The target is a GGDEF domain-containing protein from Actinomycetota, and the sequence shown may be just one domain of it. The binder is a nanobody.

Target sequence: MFTHDGLKDVLTHLAAPPLFYEELRREIARMERNGERFAILRLVLDLNFQKEVDVVNFSEAIVRATRGEELVARLGEFECAVLVRGNENAAENLLQRIAMNCTLQESALGFTTSHISSRAGESALDLLNRLDTLVLT

Starting nanobody: QVQLVESGGGLVQAGGSLRLSCGASGTLVSIPIMGWYRQASGKQRELVASIMSPDNIVYADSVKGRFTISRDNAKNTVYLQMNSLKPEDTAVYYCKALVRRGNRFSTYWGQGTQVTVSS

Structure prediction before any mutation:
Amino acid sequence: MFTHDGLKDVLTHLAAPPLFYEELRREIARMERNGERFAILRLVLDLNFQKEVDVVNFSEAIVRATRGEELVARLGEFECAVLVRGNENAAENLLQRIAMNCTLQESALGFTTSHISSRAGESALDLLNRLDTLVLT
Amino acid sequence: QVQLVESGGGLVQAGGSLRLSCGASGTLVSIPIMGWYRQASGKQRELVASIMSPDNIVYADSVKGRFTISRDNAKNTVYLQMNSLKPEDTAVYYCKALVRRGNRFSTYWGQGTQVTVSS
């Protein structure tokens, strides 16, 4: 995993959106070269859990569940995303580890997720549009 | 709404055993994770054990080797087998469930059941 200086979120130290989109583009290029798929896992805190401490606890649960090569980003005030190595099964397995970490915390958290696996020929915008559709449903 | 109902608490002598049960009732939903927490008088509530699957279980260090968590997915019920009980295990034991509806995850708690271990 690598994080760019000056592109980190101040509260959580997660990657900021510009770094996330840059890394997403790199992941697409890598898949086009070697055929290895990746996934995007998106997580959004529920309205009842949108205090600063909830965001920090949520980000920690996500980071503890991710591998060093997997970028974790804050894409909105209550929204995180992970660039996951592997297909939709890898994303679902990561989600299960995140859910367990959240369950192990003393305070309760509620959140909504979606994830997609990459496809050959899709741009970053194509992928993000597919992901946004899933969150809305 | 999901409701969690604990049972199996009570008074037991040190060295004894108890089995707690927690059944989830309400709408038919996915319950990926169930677990047990306890709160002794004057202390913070603490994890006892949590289970997603037989291959994904977490125990507090203080209960490892003495307590066993299991679940029956057909009944949406989680069990806590408590062996070699000690006075320091005295607490109110709470069931906790992480419920999944499609893409949404929510947490529910039971009302608690008292376990008292006499010396």
């Amino acid at each position: 995993m690598f994080t760019h200086d000056g592109l980190k979120d101040v509260l959580t130290h997660l990657a900021a959106p510009p770094l996330f989109y840059e890394e997403l583009r790199r992941e697409i290029a890598r898949m086009e070269r070697n055929g290895e798929r990746f996934a995007i896992l998106r997580l959004v805190l529920d309205l009842n859990f949108q205090k600063e401490v909830d965001v920090v606890n949520f980000s920690e649960a996500i980071v503890r569940a991710t591998r060093g090569e997997e970028l974790v980003a804050r894409l909105g005030e209550f929204e995180c995303a992970v660039l996951v190595r592997g297909n939709e099964n890898a994303a679902e397995n990561l989600l299960q580890r995140i859910a367990m970490n959240c369950t192990l915390q003393e305070s309760a958290l509620g959140f909504t997720t979606s994830h997609i696996s990459s496809r050959a020929g899709e741009s970053a915008l194509d992928l993000l549009n597919r992901l946004d559709t899933l969150v809305l449903t | 709404q999901v409701q969690l109902v604990e049972s199996g608490g009570g008074l037991v002598q040190a060295g004894g055993s108890l089995r707690l049960s927690c059944g989830a009732s309400g709408t038919l939903v996915s319950i990926p994770i169930m677990g047990w927490y306890r709160q002794a008088s004057g202390k913070q509530r603490e994890l006892v054990a949590s289970i997603m699957s037989p291959d994904n279980i977490v125990y507090a260090d203080s209960v490892k080797g003495r307590f066993t968590i299991s679940r029956d997915n057909a009944k949406n019920t989680v069990y806590l087998q408590m062996n070699s009980l000690k006075p320091e295990d005295t607490a109110v034991y709470y069931c906790k469930a992480l419920v999944r509806r499609g893409n949404r995850f929510s947490t529910y708690w039971g009302q608690g059941t008292q376990v008292t271990v006499s010396s």

The site spans a helical stretch of the target from E92 to L104, the loop that follows, and the strand from G110 to T113. Numbering is sequential along each chain, with no antibody scheme applied. All structures and binding effects here are computed, not measured. Each design is made from the best design so far and compared with it, and replacements always refer to the binder.

Binder T107, in CDR3, rests against target A108 and hydrogen-bonds to the backbone of target L109. What is the expected affinity change for T107V? A decrease. Valine only grazes L109. It has threonine's shape without the hydroxyl, so the lost hydrogen bond is a likely cause.

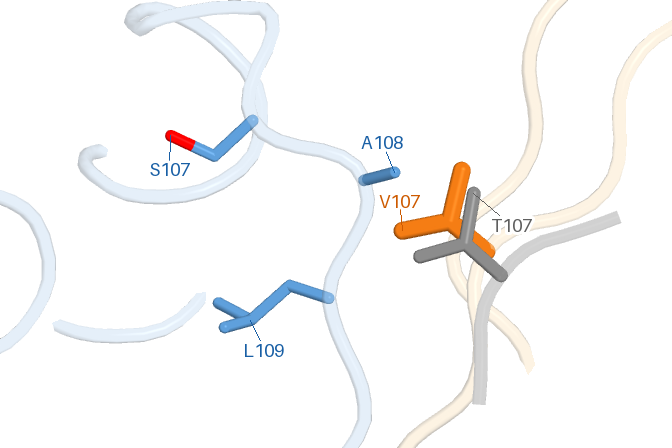
T107V near target S107, A108 and L109, with the old side chain gray, the new one orange and target residues blue. Throughout, dashed lines are the polar contacts of just the one model drawn; only those that persist from model to model count as bonds in the text.

Binder N103, in CDR3, lies against target T113 and hydrogen-bonds to its backbone. Should we expect N103T to leave binding intact, or change it? Change it, much for the worse. No reliable complex is predicted, so there are no contacts to explain why. Threonine's branch next to the backbone may fit poorly here.

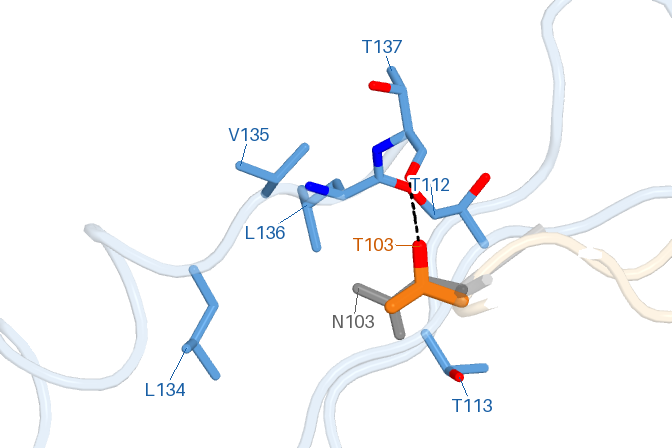
N103T near target T112, T113 and V135.

Binder L98, in CDR3, touches target A99. What does L98M do to predicted binding? It enhances it greatly, and this becomes the best design so far. Methionine reaches target T103 as well as A99, and binder K96 gains a hydrogen bond to the backbone of target S107. A longer, flexible chain probably follows the helix surface better.

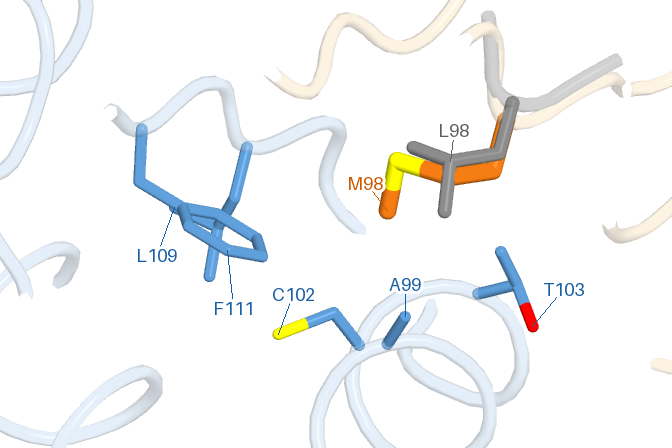
L98M near target A99, C102 and T103.

In CDR1, binder P32 has no lasting contact, while I33 meets target A99, M100 and T103. How is affinity expected to change with P32I and I33V together? It increases, and both are carried forward. I32 brushes A99, and V33 keeps the same partners. Binder Y37, S50 and V58 gain contacts, though binder N103 loses a hydrogen bond. The loop may settle more snugly, but neither replacement can be credited alone.

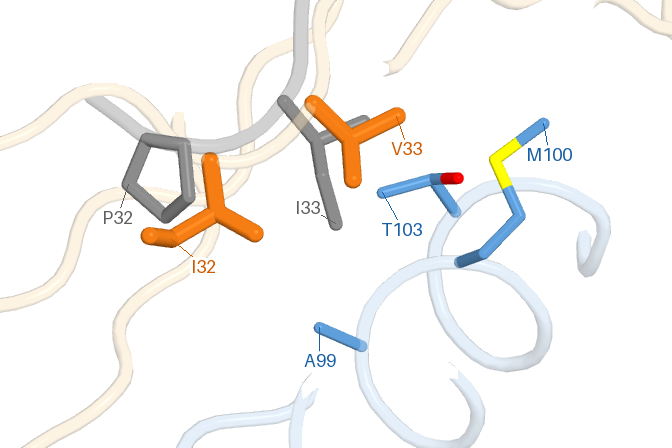
P32I and I33V near target A99, M100 and T103.

Binder M98 now touches target A99, C102 and T103, while binder T107 contacts target A108 and bonds to the L109 backbone. Should we expect M98L with T107S to change binding? Yes, much for the worse. Leucine reaches only A99, serine loses the backbone-to-backbone bond to L109, and binder R45 loses its salt bridge to target E106. Leucine's shorter reach fits the earlier result at 98, though serine may contribute.

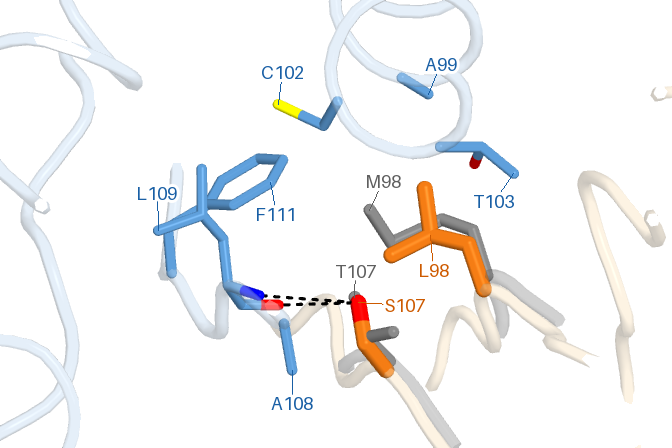
M98L and T107S near target A99, C102, T103, A108 and L109.

Binder V58, in CDR2, touches target M100 and L104. Binder F105, in CDR3, sits against target L95, A99, F111 and T113, and pairs with the F111 backbone. What do V58I and F105L do to predicted binding? They impair it severely. I58 loses M100, and L105 loses A99 and T113. Leucine probably covers less of the patch between helix and strand than a ring does, but the two effects cannot be separated.

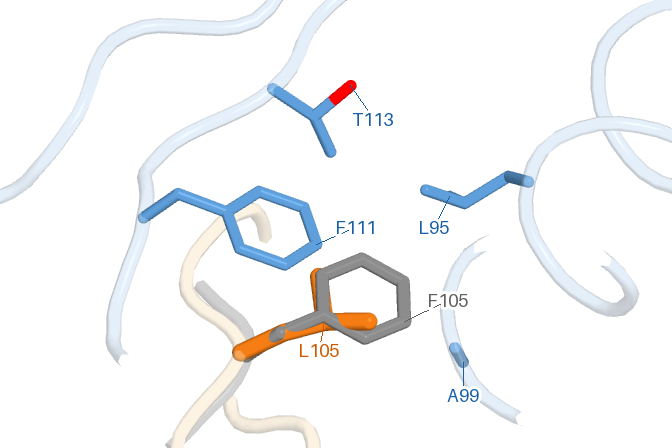
F105L near target L95, A99, F111 and T113.

Binder M52, in CDR2, lies on target Q96 and M100, and binder F105 occupies that helix-strand patch. What is the expected affinity change for M52E with F105E? A large decrease, with no dependable binding arrangement predicted. Both put a charge against largely nonpolar surface, where shedding water is costly, so either could be responsible.

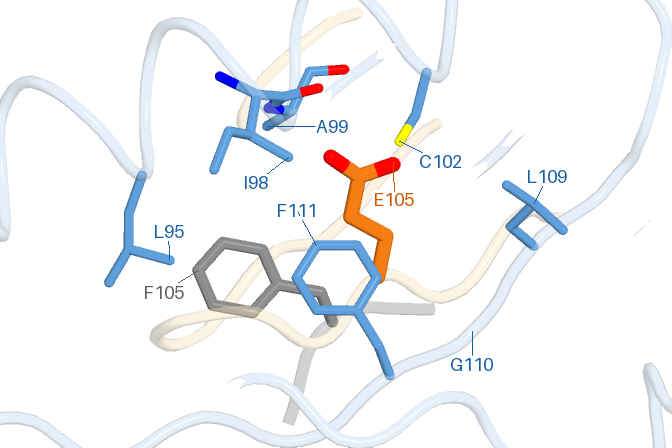
F105E, laid onto the earlier design's pose, near target L95, I98, A99 and F111.

Binder V33 meets target A99, M100 and T103, while binder S106, in CDR3, only skims target L109 and G110. Should we expect V33L with S106G to leave binding intact? No, it becomes much worse. L33 loses A99, and binder Y37 and R45 lose their hold on target E106. G106 skims the same residues as serine. Leucine may fit badly, or glycine may loosen the loop.

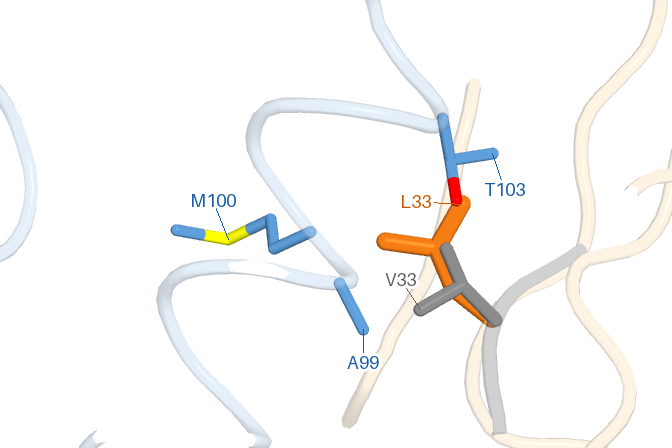
V33L near target A99, M100 and T103.

Binder F105 spans helix and strand, and binder T107 holds target A108 and L109. What do F105Y and T107L do to predicted binding? They impair it. Tyrosine loses target L95. Leucine adds contacts with target C102 and T103 but, like valine, cannot make a side-chain hydrogen bond to L109. The extra packing does not appear to repay the pair's losses.

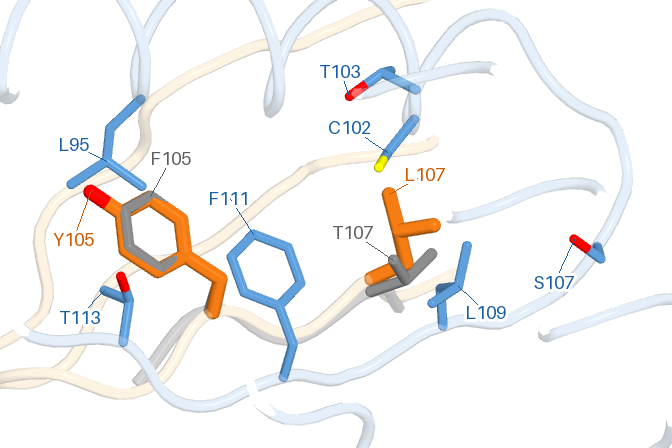
F105Y and T107L near target L95, C102, T103, L109 and F111.

Binder M52 rests on target Q96 and M100. What is the expected affinity change for M52L? An increase, giving a new best design so far. Leucine keeps both partners. Binder S50 trades its hydrogen bond to target T103 for contact with M100, and binder M98 loses T103. These shifts do not clearly explain the gain, though leucine may have less flexibility to give up on binding.

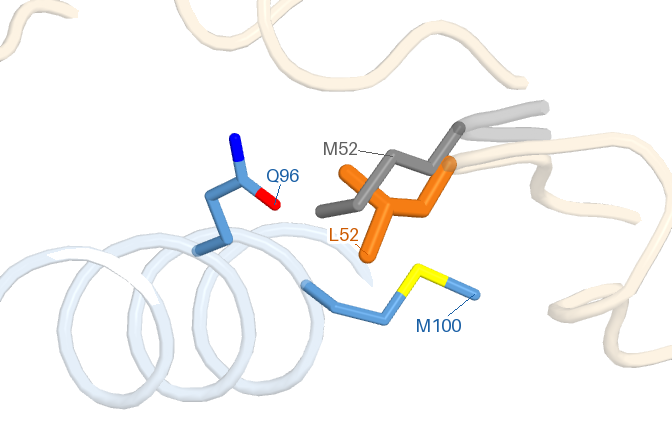
M52L near target Q96 and M100.

Binder V33 still meets target A99, M100 and T103. Should we expect V33L alone to change binding? Yes, much for the worse. Both it and binder I32 lose A99, and binder Y37 loses hydrogen bonds to the backbone of target L104 and Q105. Leucine is thus costly even without S106G. Since the equally large isoleucine reached A99, shape probably matters more than size.

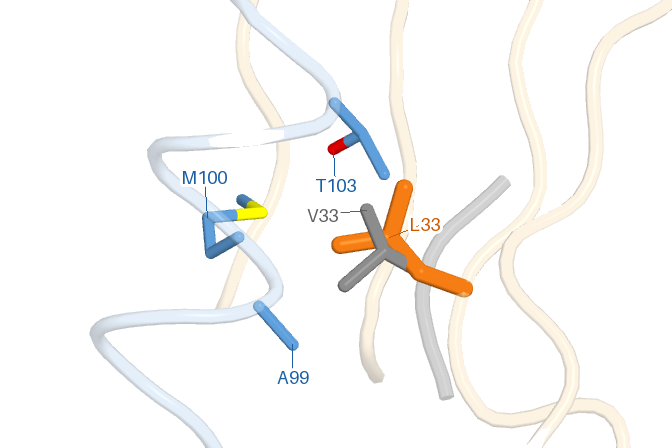
V33L near target A99, M100 and T103.

Binder I51, in CDR2, makes only glancing contact with target M100. What does I51V do to predicted binding? It leaves it essentially unchanged and is not kept. Valine is just as marginal a neighbor, so the missing methyl group probably did little at the interface.

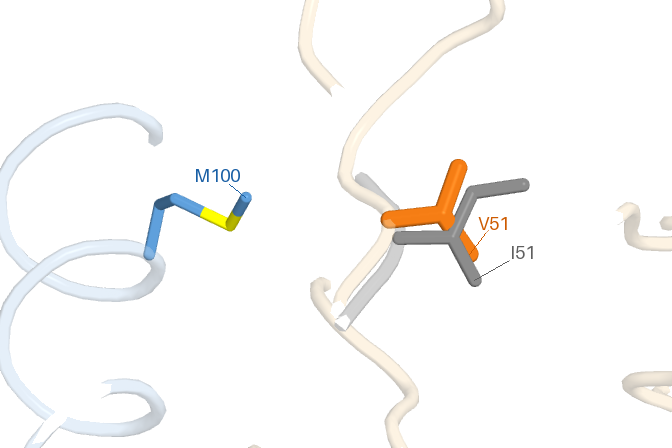
I51V near target M100.

Binder S106 skims target L109 and G110. What is the expected affinity change for S106F? None to speak of, so serine stays. The ring only grazes target D46 and L109, and seems to find no surface to settle on.

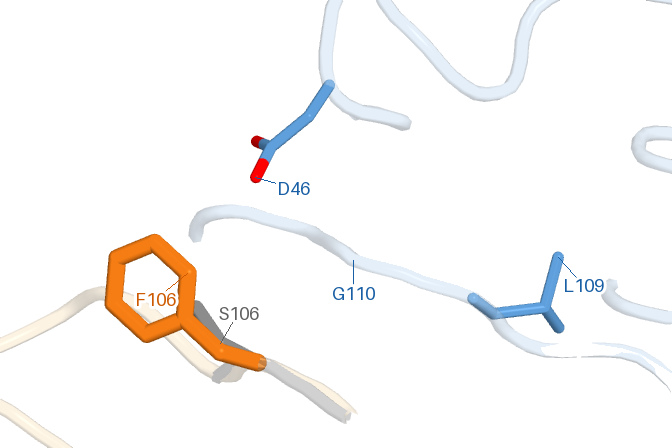
S106F near target D46, L109 and G110.

Binder N103 now touches target T112 and bonds to the T113 backbone. Should we expect N103W to leave binding intact, or change it? Leave it intact, and it is not adopted. Tryptophan keeps the backbone pairing and lies against target T113 and H115, perhaps offsetting the lost side-chain hydrogen bond. Bulk alone is therefore unlikely to explain the threonine result.

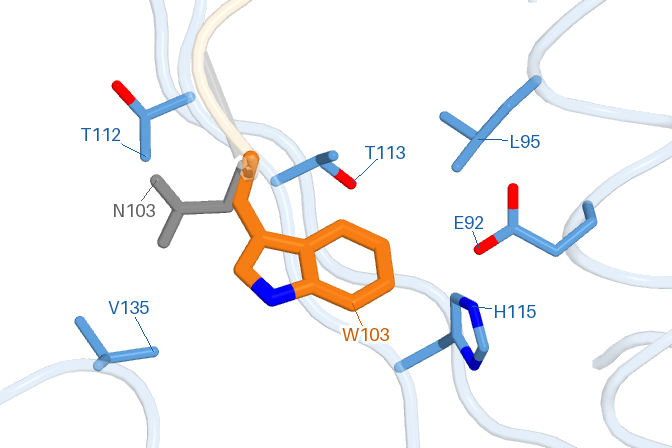
N103W near target T112, T113 and H115.

Binder V33 meets target A99, M100 and T103, and binder M98 touches target A99 and C102. What do V33T and M98L do to predicted binding? They impair it severely. Threonine hydrogen-bonds to T103 but loses A99 and M100, while leucine loses C102. Both thin the nonpolar contact with the helix, and since leucine at 98 fared poorly before, threonine's share is uncertain.

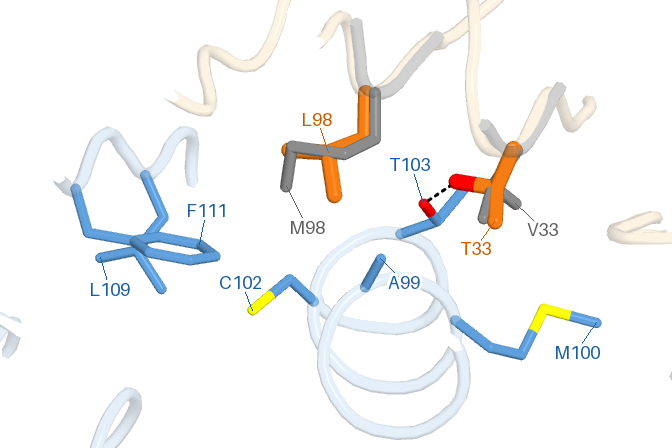
V33T and M98L near target A99, M100, C102 and T103.

Binder S106 remains at the fringe of target L109 and G110. What is the expected affinity change for S106W? Practically none, and it is not retained. Tryptophan skims the same residues while a few neighboring contacts shift, suggesting that this side chain points mostly away from the target.

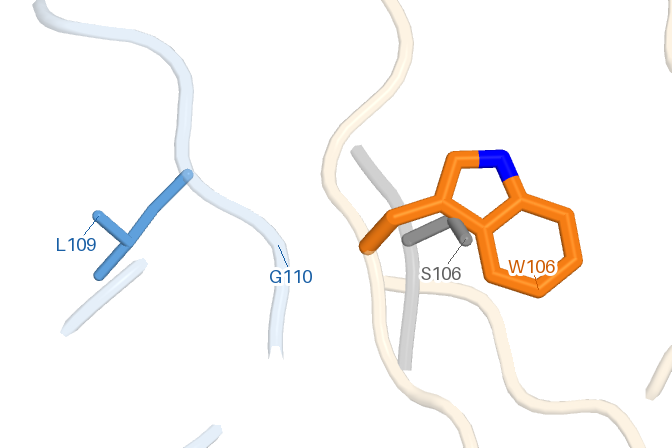
S106W near target L109 and G110.

Binder L52 lies on target Q96 and M100, and binder K96, in CDR3, hydrogen-bonds to the backbone of target T103, Q105 and S107. Should we expect L52F with K96R to change binding? Yes, much for the worse. Arginine keeps lysine's bonds, but F52 loses Q96, and binder I32 and V33 both lose target A99. The bulkier ring may push CDR1 off the helix, though arginine cannot be ruled out.

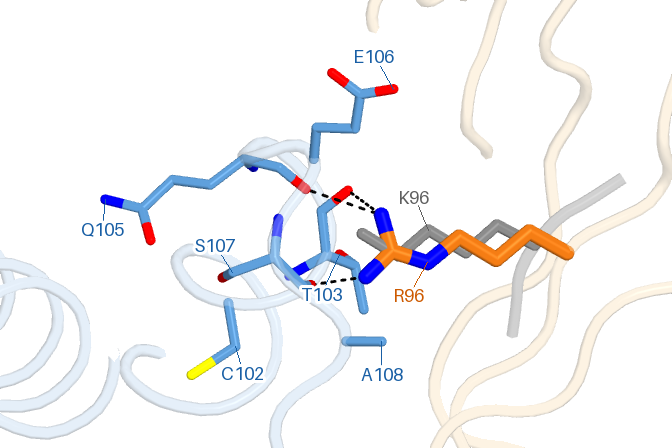
K96R near target T103, Q105 and S107.

The best design overall carries P32I, I33V, M52L and L98M. It is predicted to bind far better than the starting nanobody, with a confidently modelled interface.

Final nanobody: QVQLVESGGGLVQAGGSLRLSCGASGTLVSIIVMGWYRQASGKQRELVASILSPDNIVYADSVKGRFTISRDNAKNTVYLQMNSLKPEDTAVYYCKAMVRRGNRFSTYWGQGTQVTVSS

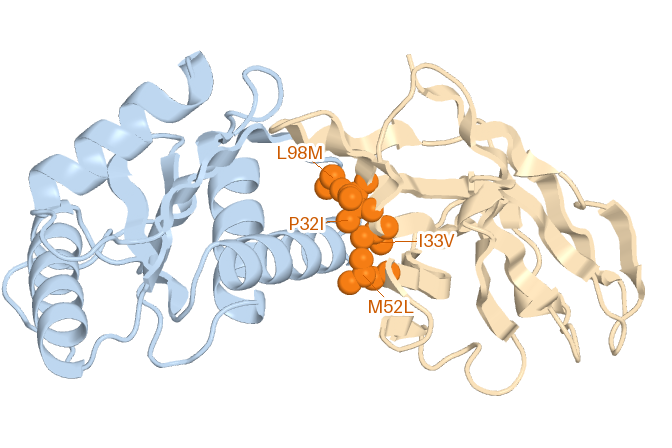
The whole final complex, with the target pale blue, the binder pale orange and side chains that differ from the start as orange spheres.

Against the target helix from Q96 to L104, the predictions favor closely fitted nonpolar side chains: methionine at binder 98, leucine at 52, and isoleucine at 32 paired with valine at 33, alongside the original V58. They favor phenylalanine at binder 105, bridging helix and strand, and threonine at 107, whose hydroxyl can bond to the target L109 backbone.

Polar contacts surround this core in the model. Binder Y37 and K96 bond to the target backbone where the helix ends, and binder 103 and 105 pair with the strand. Binder R45, R100 and R104 form salt bridges with target E106, E92 and D46 respectively, though none of these arginines was varied. Binder 51 and 106 tolerate some change without predicted gain, as does 103 with tryptophan.

The predictions argue against leucine at binder 33 or 98, threonine at 103 and valine at 107. With less certainty, because they were tried only in pairs, they also disfavor charge at 52 or 105, a ring at 52, and leucine or tyrosine at 105.